The target is translation initiation factor IF-3 from Candidatus Bipolaricaulota.

Target sequence: MRREFRVNEQIRSREVLLIDADGRSLGVHPVESALALARERGLDLVEVAPEANPVVCKIVDYGKYRYQLGKREKKQQKTSRLKEVKFTIQTGEHDFQTKLGRIREFLDAGHKVRVSVFFKGRQIIHIGKGEEILTRVTTETKDMARVDQEAVTKGRTLQMLLVPLPRKGGRNEDKDPQIVSEEV

Starting minibinder: DEERASAAFGNAATELSFMLLGGDYDLEVKRRQMRRVRRLYRGLRDRSWARGWYRWNVKMLDEVEAEEAQ

A model of the two together, with the target as the first chain:
Amino acid sequence: MRREFRVNEQIRSREVLLIDADGRSLGVHPVESALALARERGLDLVEVAPEANPVVCKIVDYGKYRYQLGKREKKQQKTSRLKEVKFTIQTGEHDFQTKLGRIREFLDAGHKVRVSVFFKGRQIIHIGKGEEILTRVTTETKDMARVDQEAVTKGRTLQMLLVPLPRKGGRNEDKDPQIVSEEV
Amino acid sequence: DEERASAAFGNAATELSFMLLGGDYDLEVKRRQMRRVRRLYRGLRDRSWARGWYRWNVKMLDEVEAEEAQ
């Protein structure tokens, strides 16, 4: 669902749950008081959760967020999709190399790859062989990918998620602490 | 520190709100952000402000998933 955010005077609620620029809750305020606070800081008041009760508004530079959000959407659509490559414990060496080649092509193109091992019938008792396949794929893609989601069993499959590493010509740039979630 | 936990949740939930309302993010990216929000919410379940926002994020993600399933 896509919609424009309500900003500043467009906010219709009489009371809002006010979130400060640093993400902390300031509690419930009349909308007029929340607007005044945002203006004092040279920022905007944005309705980030319009159907919550009370509605949630955040103090933020909306122009900056809107611009950066638009860039992330276009980059995400152009450069990153989720692909899946499936193996079985009976996958021979030639087929393994063919599928590994496809994994590397997807990663080189910037896609995420779900690597799965499917177990037929009673083959599920041999989950260790599936783990060996995933470990081998991890090792042979280490130069271009990292494991984003470790191998887990889901029904009759053992699967993991690989994501491409940043390219050498590019760098991790422009992490805005206000926008980006913290990592431990 | 509770102030850090509150701010971390608020920032993560804001990013999720923007993904859910304003962006054409891949569904898996939205799910990953929801898992982060859920983890940060666990220590704030007693706070009505966080609970209301969290429940709304859950509802909106469910709606997005239902639309994708068509």
């Amino acid at each position: 669902m896509r919609r424009e955010f309500r900003v500043n005077e467009q906010i219709r609620s009489r009371e809002v749950l006010l979130i400060d620029a640093d993400g902390r809750s300031l509690g419930v305020h009349p909308v007029e008081s929340a607007l005044a606070l945002a203006r004092e800081r040279g920022l905007d008041l944005v309705e980030v959760a319009p159907e919550a009760n009370p509605v949630v508004c955040k103090i933020v530079d909306y122009g900056k967020y809107r611009y950066q959000l638009g860039k992330r959407e276009k980059k995400q659509q152009k450069t990153s999709r989720l692909k899946e490559v499936k193996f079985t414990i009976q996958t021979g060496e030639h087929d393994f190399q063919t599928k590994l080649g496809r994994i590397r092509e997807f990663l080189d193109a910037g896609h995420k790859v779900r690597v799965s091992v499917f177990f037929k019938g009673r083959q599920i008792i041999h989950i260790g062989k599936g783990e060996e396949i995933l470990t081998r794929v991890t090792t042979e893609t280490k130069d271009m990918a990292r494991v984003d989601q470790e191998a887990v069993t889901k029904g009759r499959t053992l699967q993991m998620l690989l994501v491409p590493l940043p390219r050498k010509g590019g760098r991790n740039e422009d992490k805005d602490p206000q926008i980006v979630s913290e990592e431990v | 520190d509770e102030e850090r936990a509150s701010a971390a949740f608020g920032n993560a939930a804001t990013e999720l709100s923007f993904m859910l309302l304003g962006g054409d993010y891949d569904l898996e990216v939205k799910r990953r952000q929801m898992r982060r929000v859920r983890r940060l919410y666990r220590g704030l379940r007693d706070r009505s402000w966080a609970r209301g926002w969290y429940r709304w994020n859950v509802k909106m993600l469910d709606e997005v998933e239902a639309e994708e399933a068509q």

All structures and effects on binding described here are computed predictions, not measurements.

Would dropping L21->Y from consideration mean missing a better binder?

Result: No, predicted binding is about the same. In binder helix 1, tyrosine keeps leucine's backbone hydrogen bond with target R3 and its packing against R3 and F5, while trading P50 for E4. The starting sequence remains the working design.

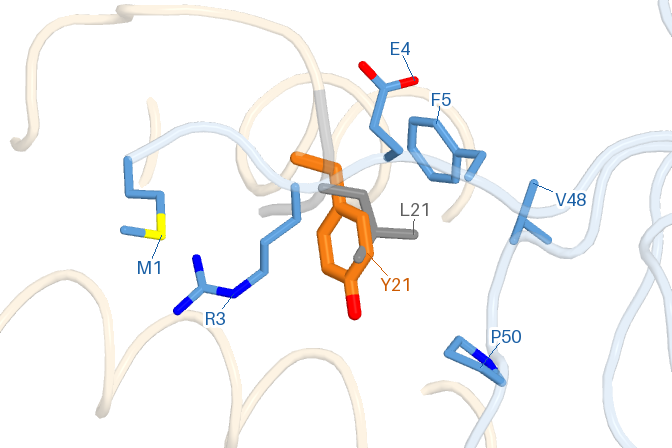
L21->Y, with the old side chain gray, the new one orange and target residues, including R3, E4, F5 and P50, blue. Each close-up shows one of several predicted models, with close polar atoms joined by dashes; a bond that most other predictions lack is treated as absent in the text.

Does R36->H make a stronger binder or a weaker one?

Result: Neither; modelled binding is equivalent. The arginine in binder helix 2 only grazes target S181, so histidine's lack of a steady contact probably costs little.

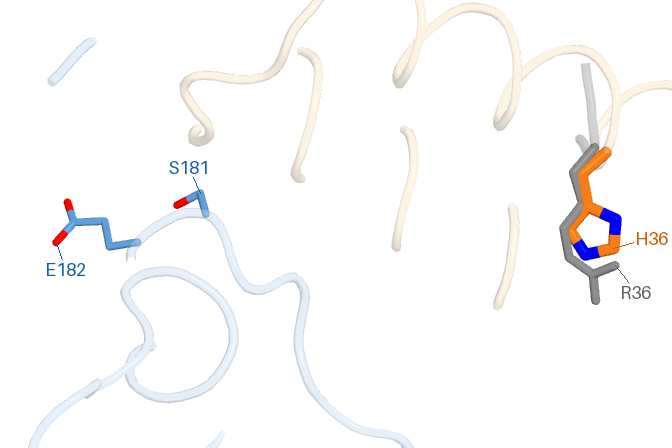
R36->H beside target S181 and E182.

Is M60->N a good or a bad idea for binding?

Result: Neither, as predicted binding holds steady. The methionine in binder helix 3 just brushes target E51, and asparagine has no lasting partner. Elsewhere, some packing is gained and some lost.

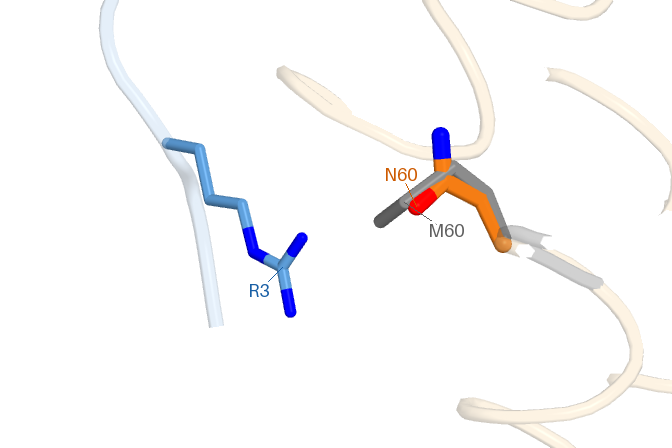
M60->N near target R3, with the old binder laid onto the new pose.

Does V64->I push affinity up or down?

Result: In neither direction, by prediction. Neither side chain at this helix 3 position steadily reaches the target, so the extra carbon appears to have nothing to act on.

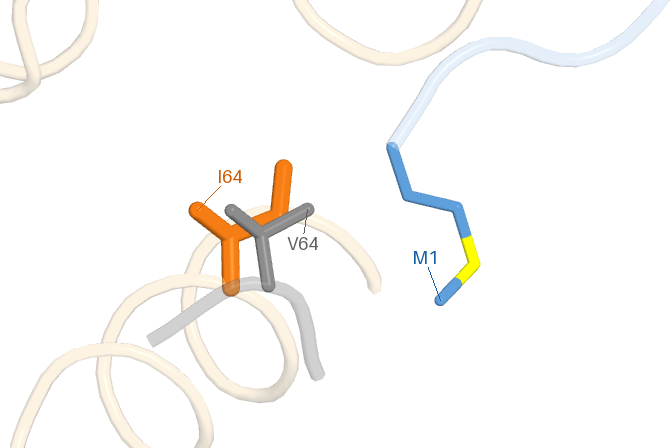
V64->I with target M1.

If we introduce E67->D, should the binder improve?

Result: No, expect no meaningful change. The glutamate near the end of helix 3 hardly reaches target M1, and the shorter aspartate loses that marginal contact.

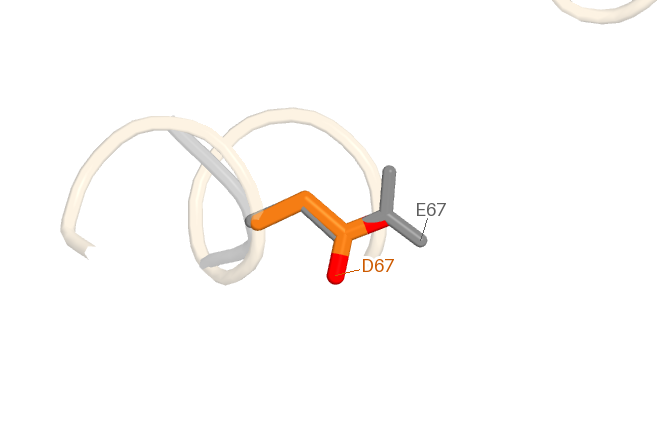
E67->D, with the old binder laid onto the new pose and no target residue close enough to draw.

Would D24->S strengthen the binder's grip?

Result: No, computed binding stays roughly where it is. This binder loop residue gives up a salt bridge with target R2 and a backbone hydrogen bond to E73, and serine merely skims R72 and Q76. Those polar links seem dispensable here.

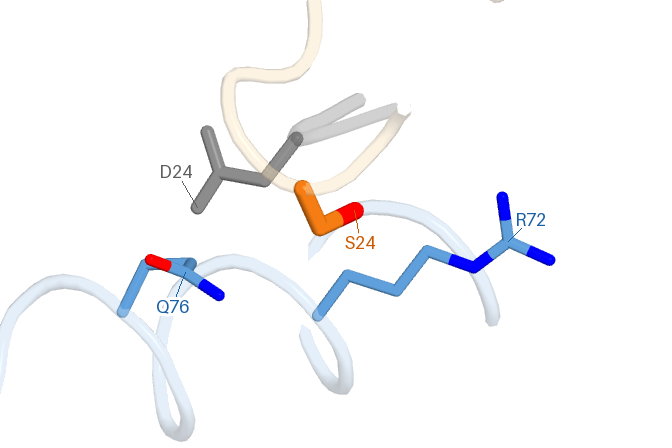
D24->S near target R72 and Q76, with the old binder overlaid on the new pose.

Would we overlook a better binder by setting L21->I aside?

Result: No, it is predicted to bind about as well. The pose shifts, and isoleucine still lies against target R3 and F5, but without leucine's P50 contact or the backbone hydrogen bond to R3.

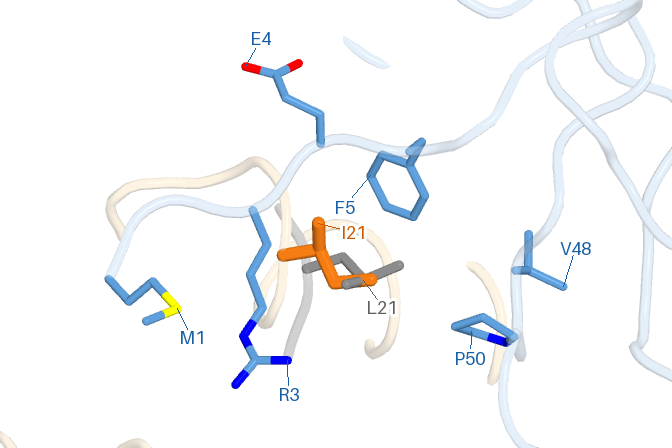
L21->I among target R3, F5, V48 and P50.

Which better describes the T14->V candidate, stronger or weaker?

Result: Neither; predicted affinity is similar. Threonine in helix 1 rests against target K58. With a methyl replacing the hydroxyl, and the pose shifted, valine also reaches target V48 and Y65, while binder Y25 leaves target L69. Broader packing at one position need not improve the whole.

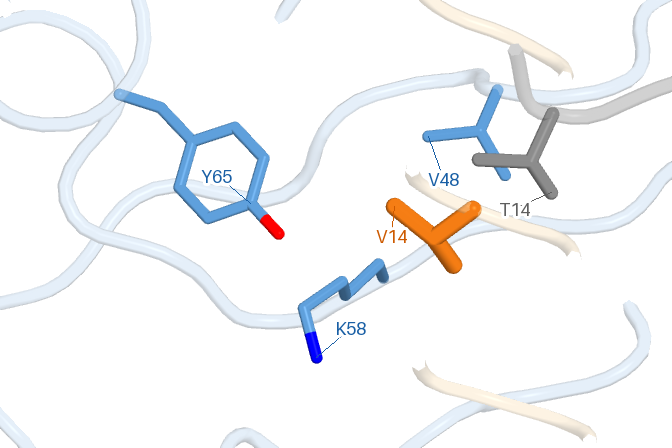
T14->V with target V48, K58 and Y65.

Is A12->P good or bad for binding?

Result: Neither, in the prediction. Neither residue holds a contact with the target, although the pose moves and packing rearranges elsewhere. Proline usually strains a helix, and the contacts do not explain why helix 1 tolerates it.

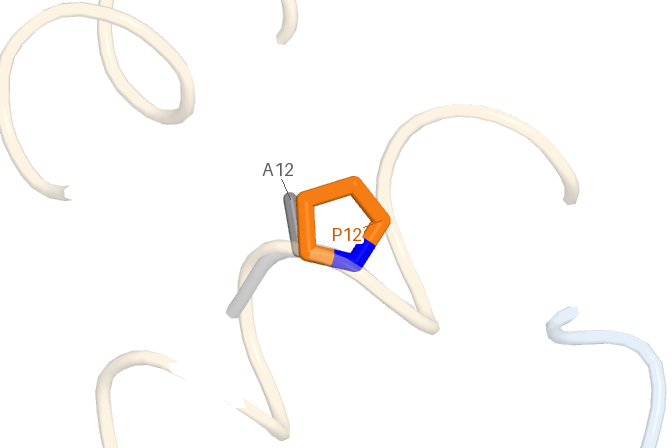
A12->P, with the old binder overlaid on the new pose and no target residue near enough to show.

Which way does V29->I move affinity?

Result: Modelled affinity hardly moves. In helix 2, the larger isoleucine turns a glancing contact with target Q76 into packing as the pose shifts. That polar partner may offer little reward for extra hydrophobic surface.

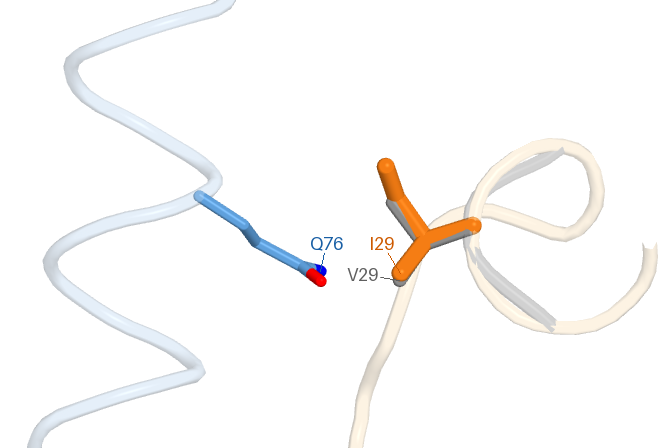
V29->I beside target Q76, with the old binder laid onto the new pose.

Should we expect an improvement from G10->L?

Result: No, expect a decline. Glycine in helix 1 lightly touches target G23, whereas the leucine candidate cannot be placed on the target with confidence. A plausible inference is that this close approach leaves no room for a bulky side chain. The working design is still the starting sequence.

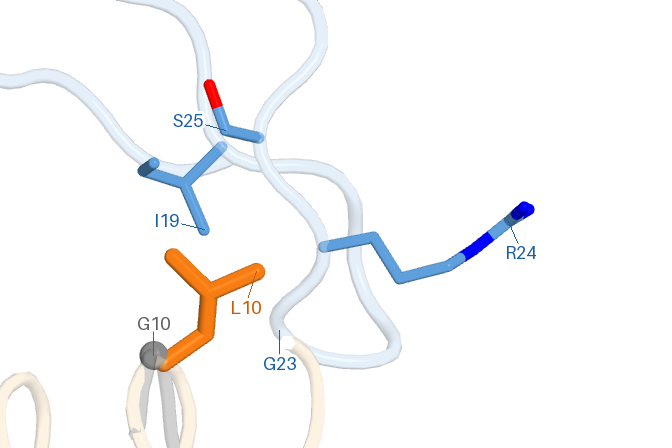
G10->L near target I19, G23, R24 and S25, with the candidate laid onto the earlier design's pose.

Would L21->V tighten the binder's hold?

Result: Yes, predicted binding strengthens. Valine keeps the contact with target F5 but loses leucine's links to R3 and P50. In the shifted pose, binder S17 moves its packing from target V48 to F5, binder F18 gains target Y62, and binder W53 gains target A49. Since the larger isoleucine and tyrosine bring no gain, valine's compactness may let the helix settle differently. This candidate becomes the working design.

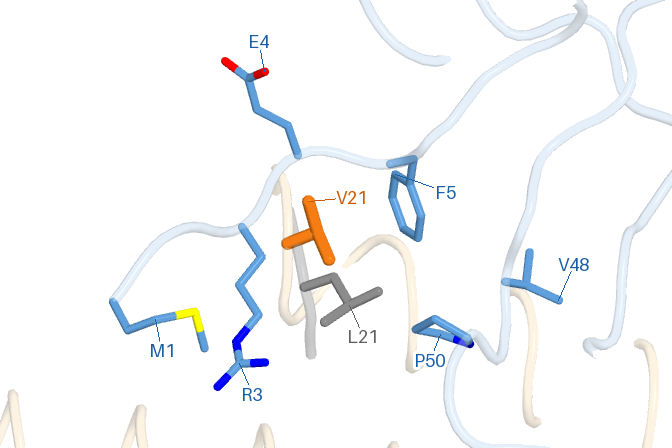
L21->V among target R3, F5, V48 and P50.

Would passing over A7->R cost us a better binder?

Result: No, predicted binding declines, and the mutation is dropped. Alanine in helix 1 sits against target R24, while arginine spreads over D22, G23 and R24 and the pose shifts. A long, positive side chain beside the target's own arginine may be unfavorable despite the wider contact.

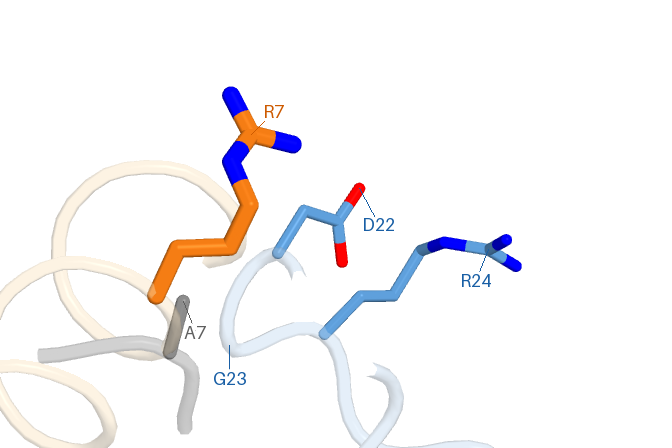
A7->R with target D22, G23 and R24.

Is the W56->Y candidate stronger or weaker than the working design?

Result: Far stronger, by prediction. In helix 3, tyrosine covers the same target loop residues as tryptophan: A49, P50 and E51. The pose shifts, and binder E15 gains packing against target Y65. The smaller ring may seat the binder better, though the contacts alone do not explain so large a gain. W56->Y joins L21->V in the working design.

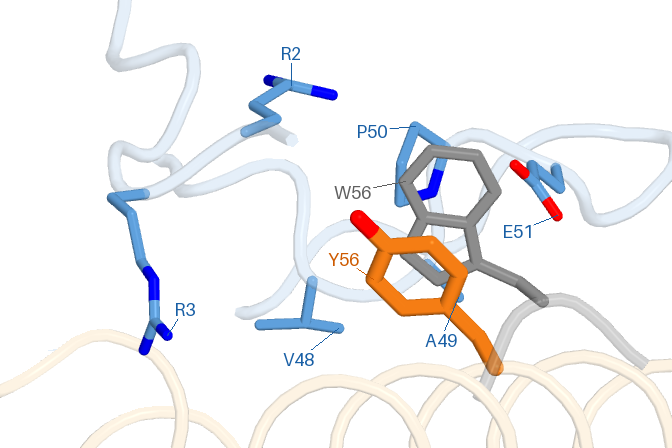
W56->Y beside target A49, P50 and E51.

What about V21->Y: good idea or bad?

Result: Bad; predicted binding drops sharply, so valine stays. In the current working design, valine contacts target R3, F5 and L69. Tyrosine loses L69, the pose shifts, binder E15 loses its hydrogen bond and packing with target Y65, and binder S17 leaves target F5. Tyrosine is neutral in the starting design, so its bulk seems to conflict with this newer arrangement in particular.

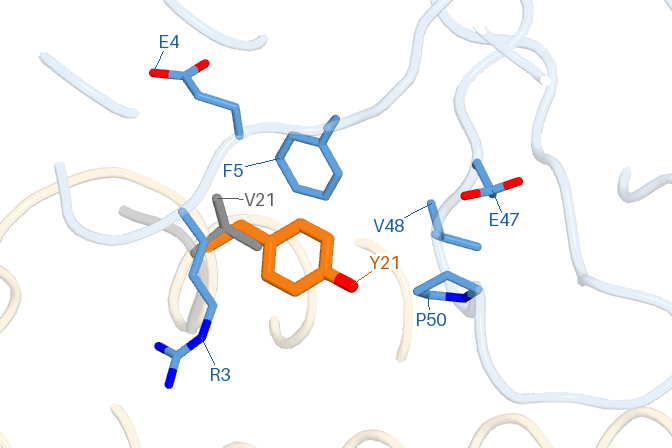
V21->Y near target R3, E4 and F5, with the old binder laid onto the new pose.

Does G22->S send affinity up or down?

Result: Down, in the prediction, so glycine is retained. Both residues at this binder loop position only brush target Q68 and L69, so the contacts offer no explanation. Glycine may permit a backbone turn that serine adopts less easily.

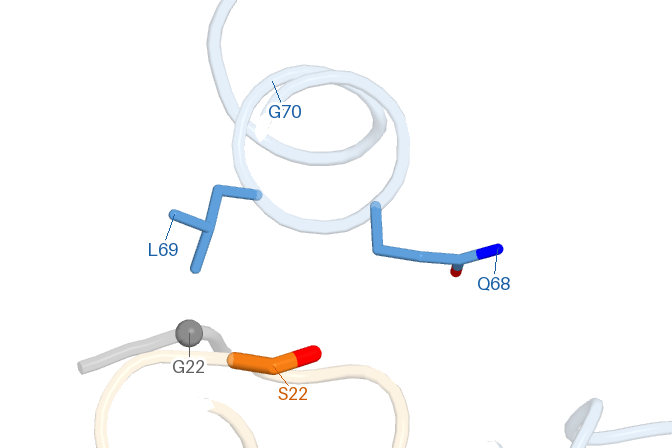
G22->S with target Q68, L69 and G70.

Can we expect D24->E to improve the binder?

Result: No, expect a large decline; aspartate stays. In the working design this loop residue faintly touches target Y67 and K71, while glutamate grazes Q77 in a shifted pose. Such slight contacts do not account for the loss. Serine is tolerated in the starting design, so the cause could be glutamate's extra length or the loop's new surroundings.

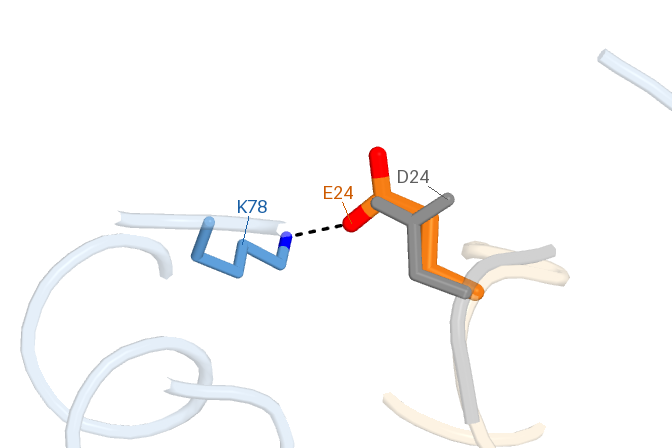
D24->E near target K78, with the old binder overlaid on the new pose.

Would K59->H give the binder a firmer grip?

Result: No, the modelled grip is far weaker. Lysine in helix 3 lies along target E51 and forms a salt bridge with it. Histidine, shorter and mostly uncharged, makes no stable target contact. The pose shifts, separating binder F18 from target Y62 and binder V21 from target L69, and new polar links elsewhere apparently fail to compensate. Lysine is kept.

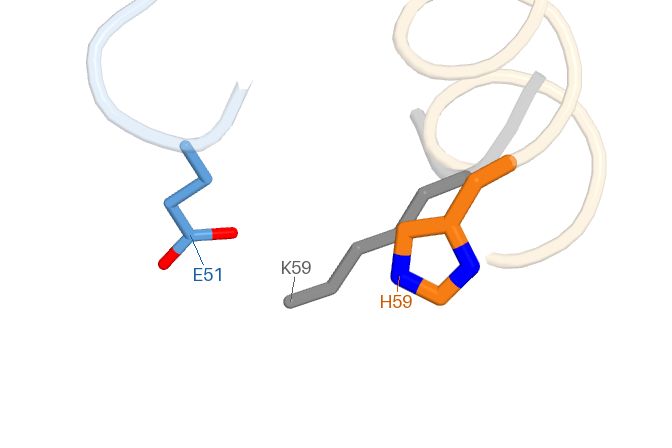
K59->H beside target E51.

The best design overall carries L21->V and W56->Y. It has a confidently modelled interface and is predicted to bind far better than the start.

Final sequence: DEERASAAFGNAATELSFMLVGGDYDLEVKRRQMRRVRRLYRGLRDRSWARGWYRYNVKMLDEVEAEEAQ

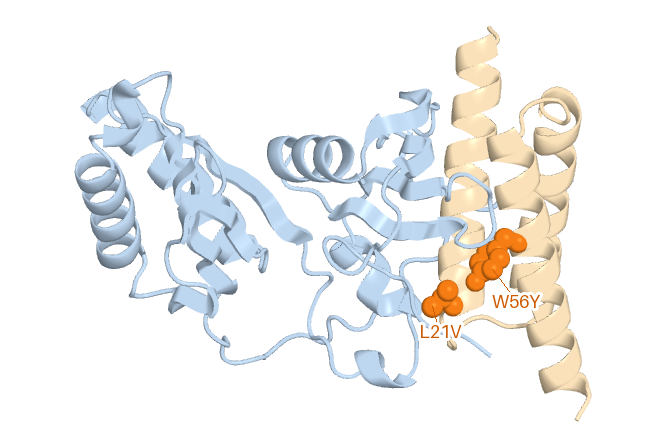
The final complex, with the target pale blue, the binder pale orange and the side chains from L21->V and W56->Y as orange spheres.

For this target, the predictions favor a binder that presents hydrophobic side chains from helices 1 and 3. On helix 1, aromatic F18 lies among target F5, V46, Y62, Y65 and L69, and compact V21 meets target R3, F5 and L69. On helix 3, W49 and W53 cover target strand residues L17, I19, V48, A49 and V56, while tyrosine is preferred to tryptophan at 56, against the target loop from A49 to E51. Binder F18, W49 and W53 are never mutated, so their importance is inferred from contacts alone.

Around this core, the predictions favor a long, positive side chain at binder position 59 to pair with target E51. Binder E3 and E67 form modelled salt bridges with target R24 and R3 respectively, and binder N11 and E15 hydrogen bond to the target's D22 backbone and Y65. The predictions also favor keeping binder A7, G10 and G22 small. They argue against arginine at 7, leucine at 10 and, once V21 and Y56 are in place, tyrosine at 21, serine at 22, glutamate at 24 and histidine at 59.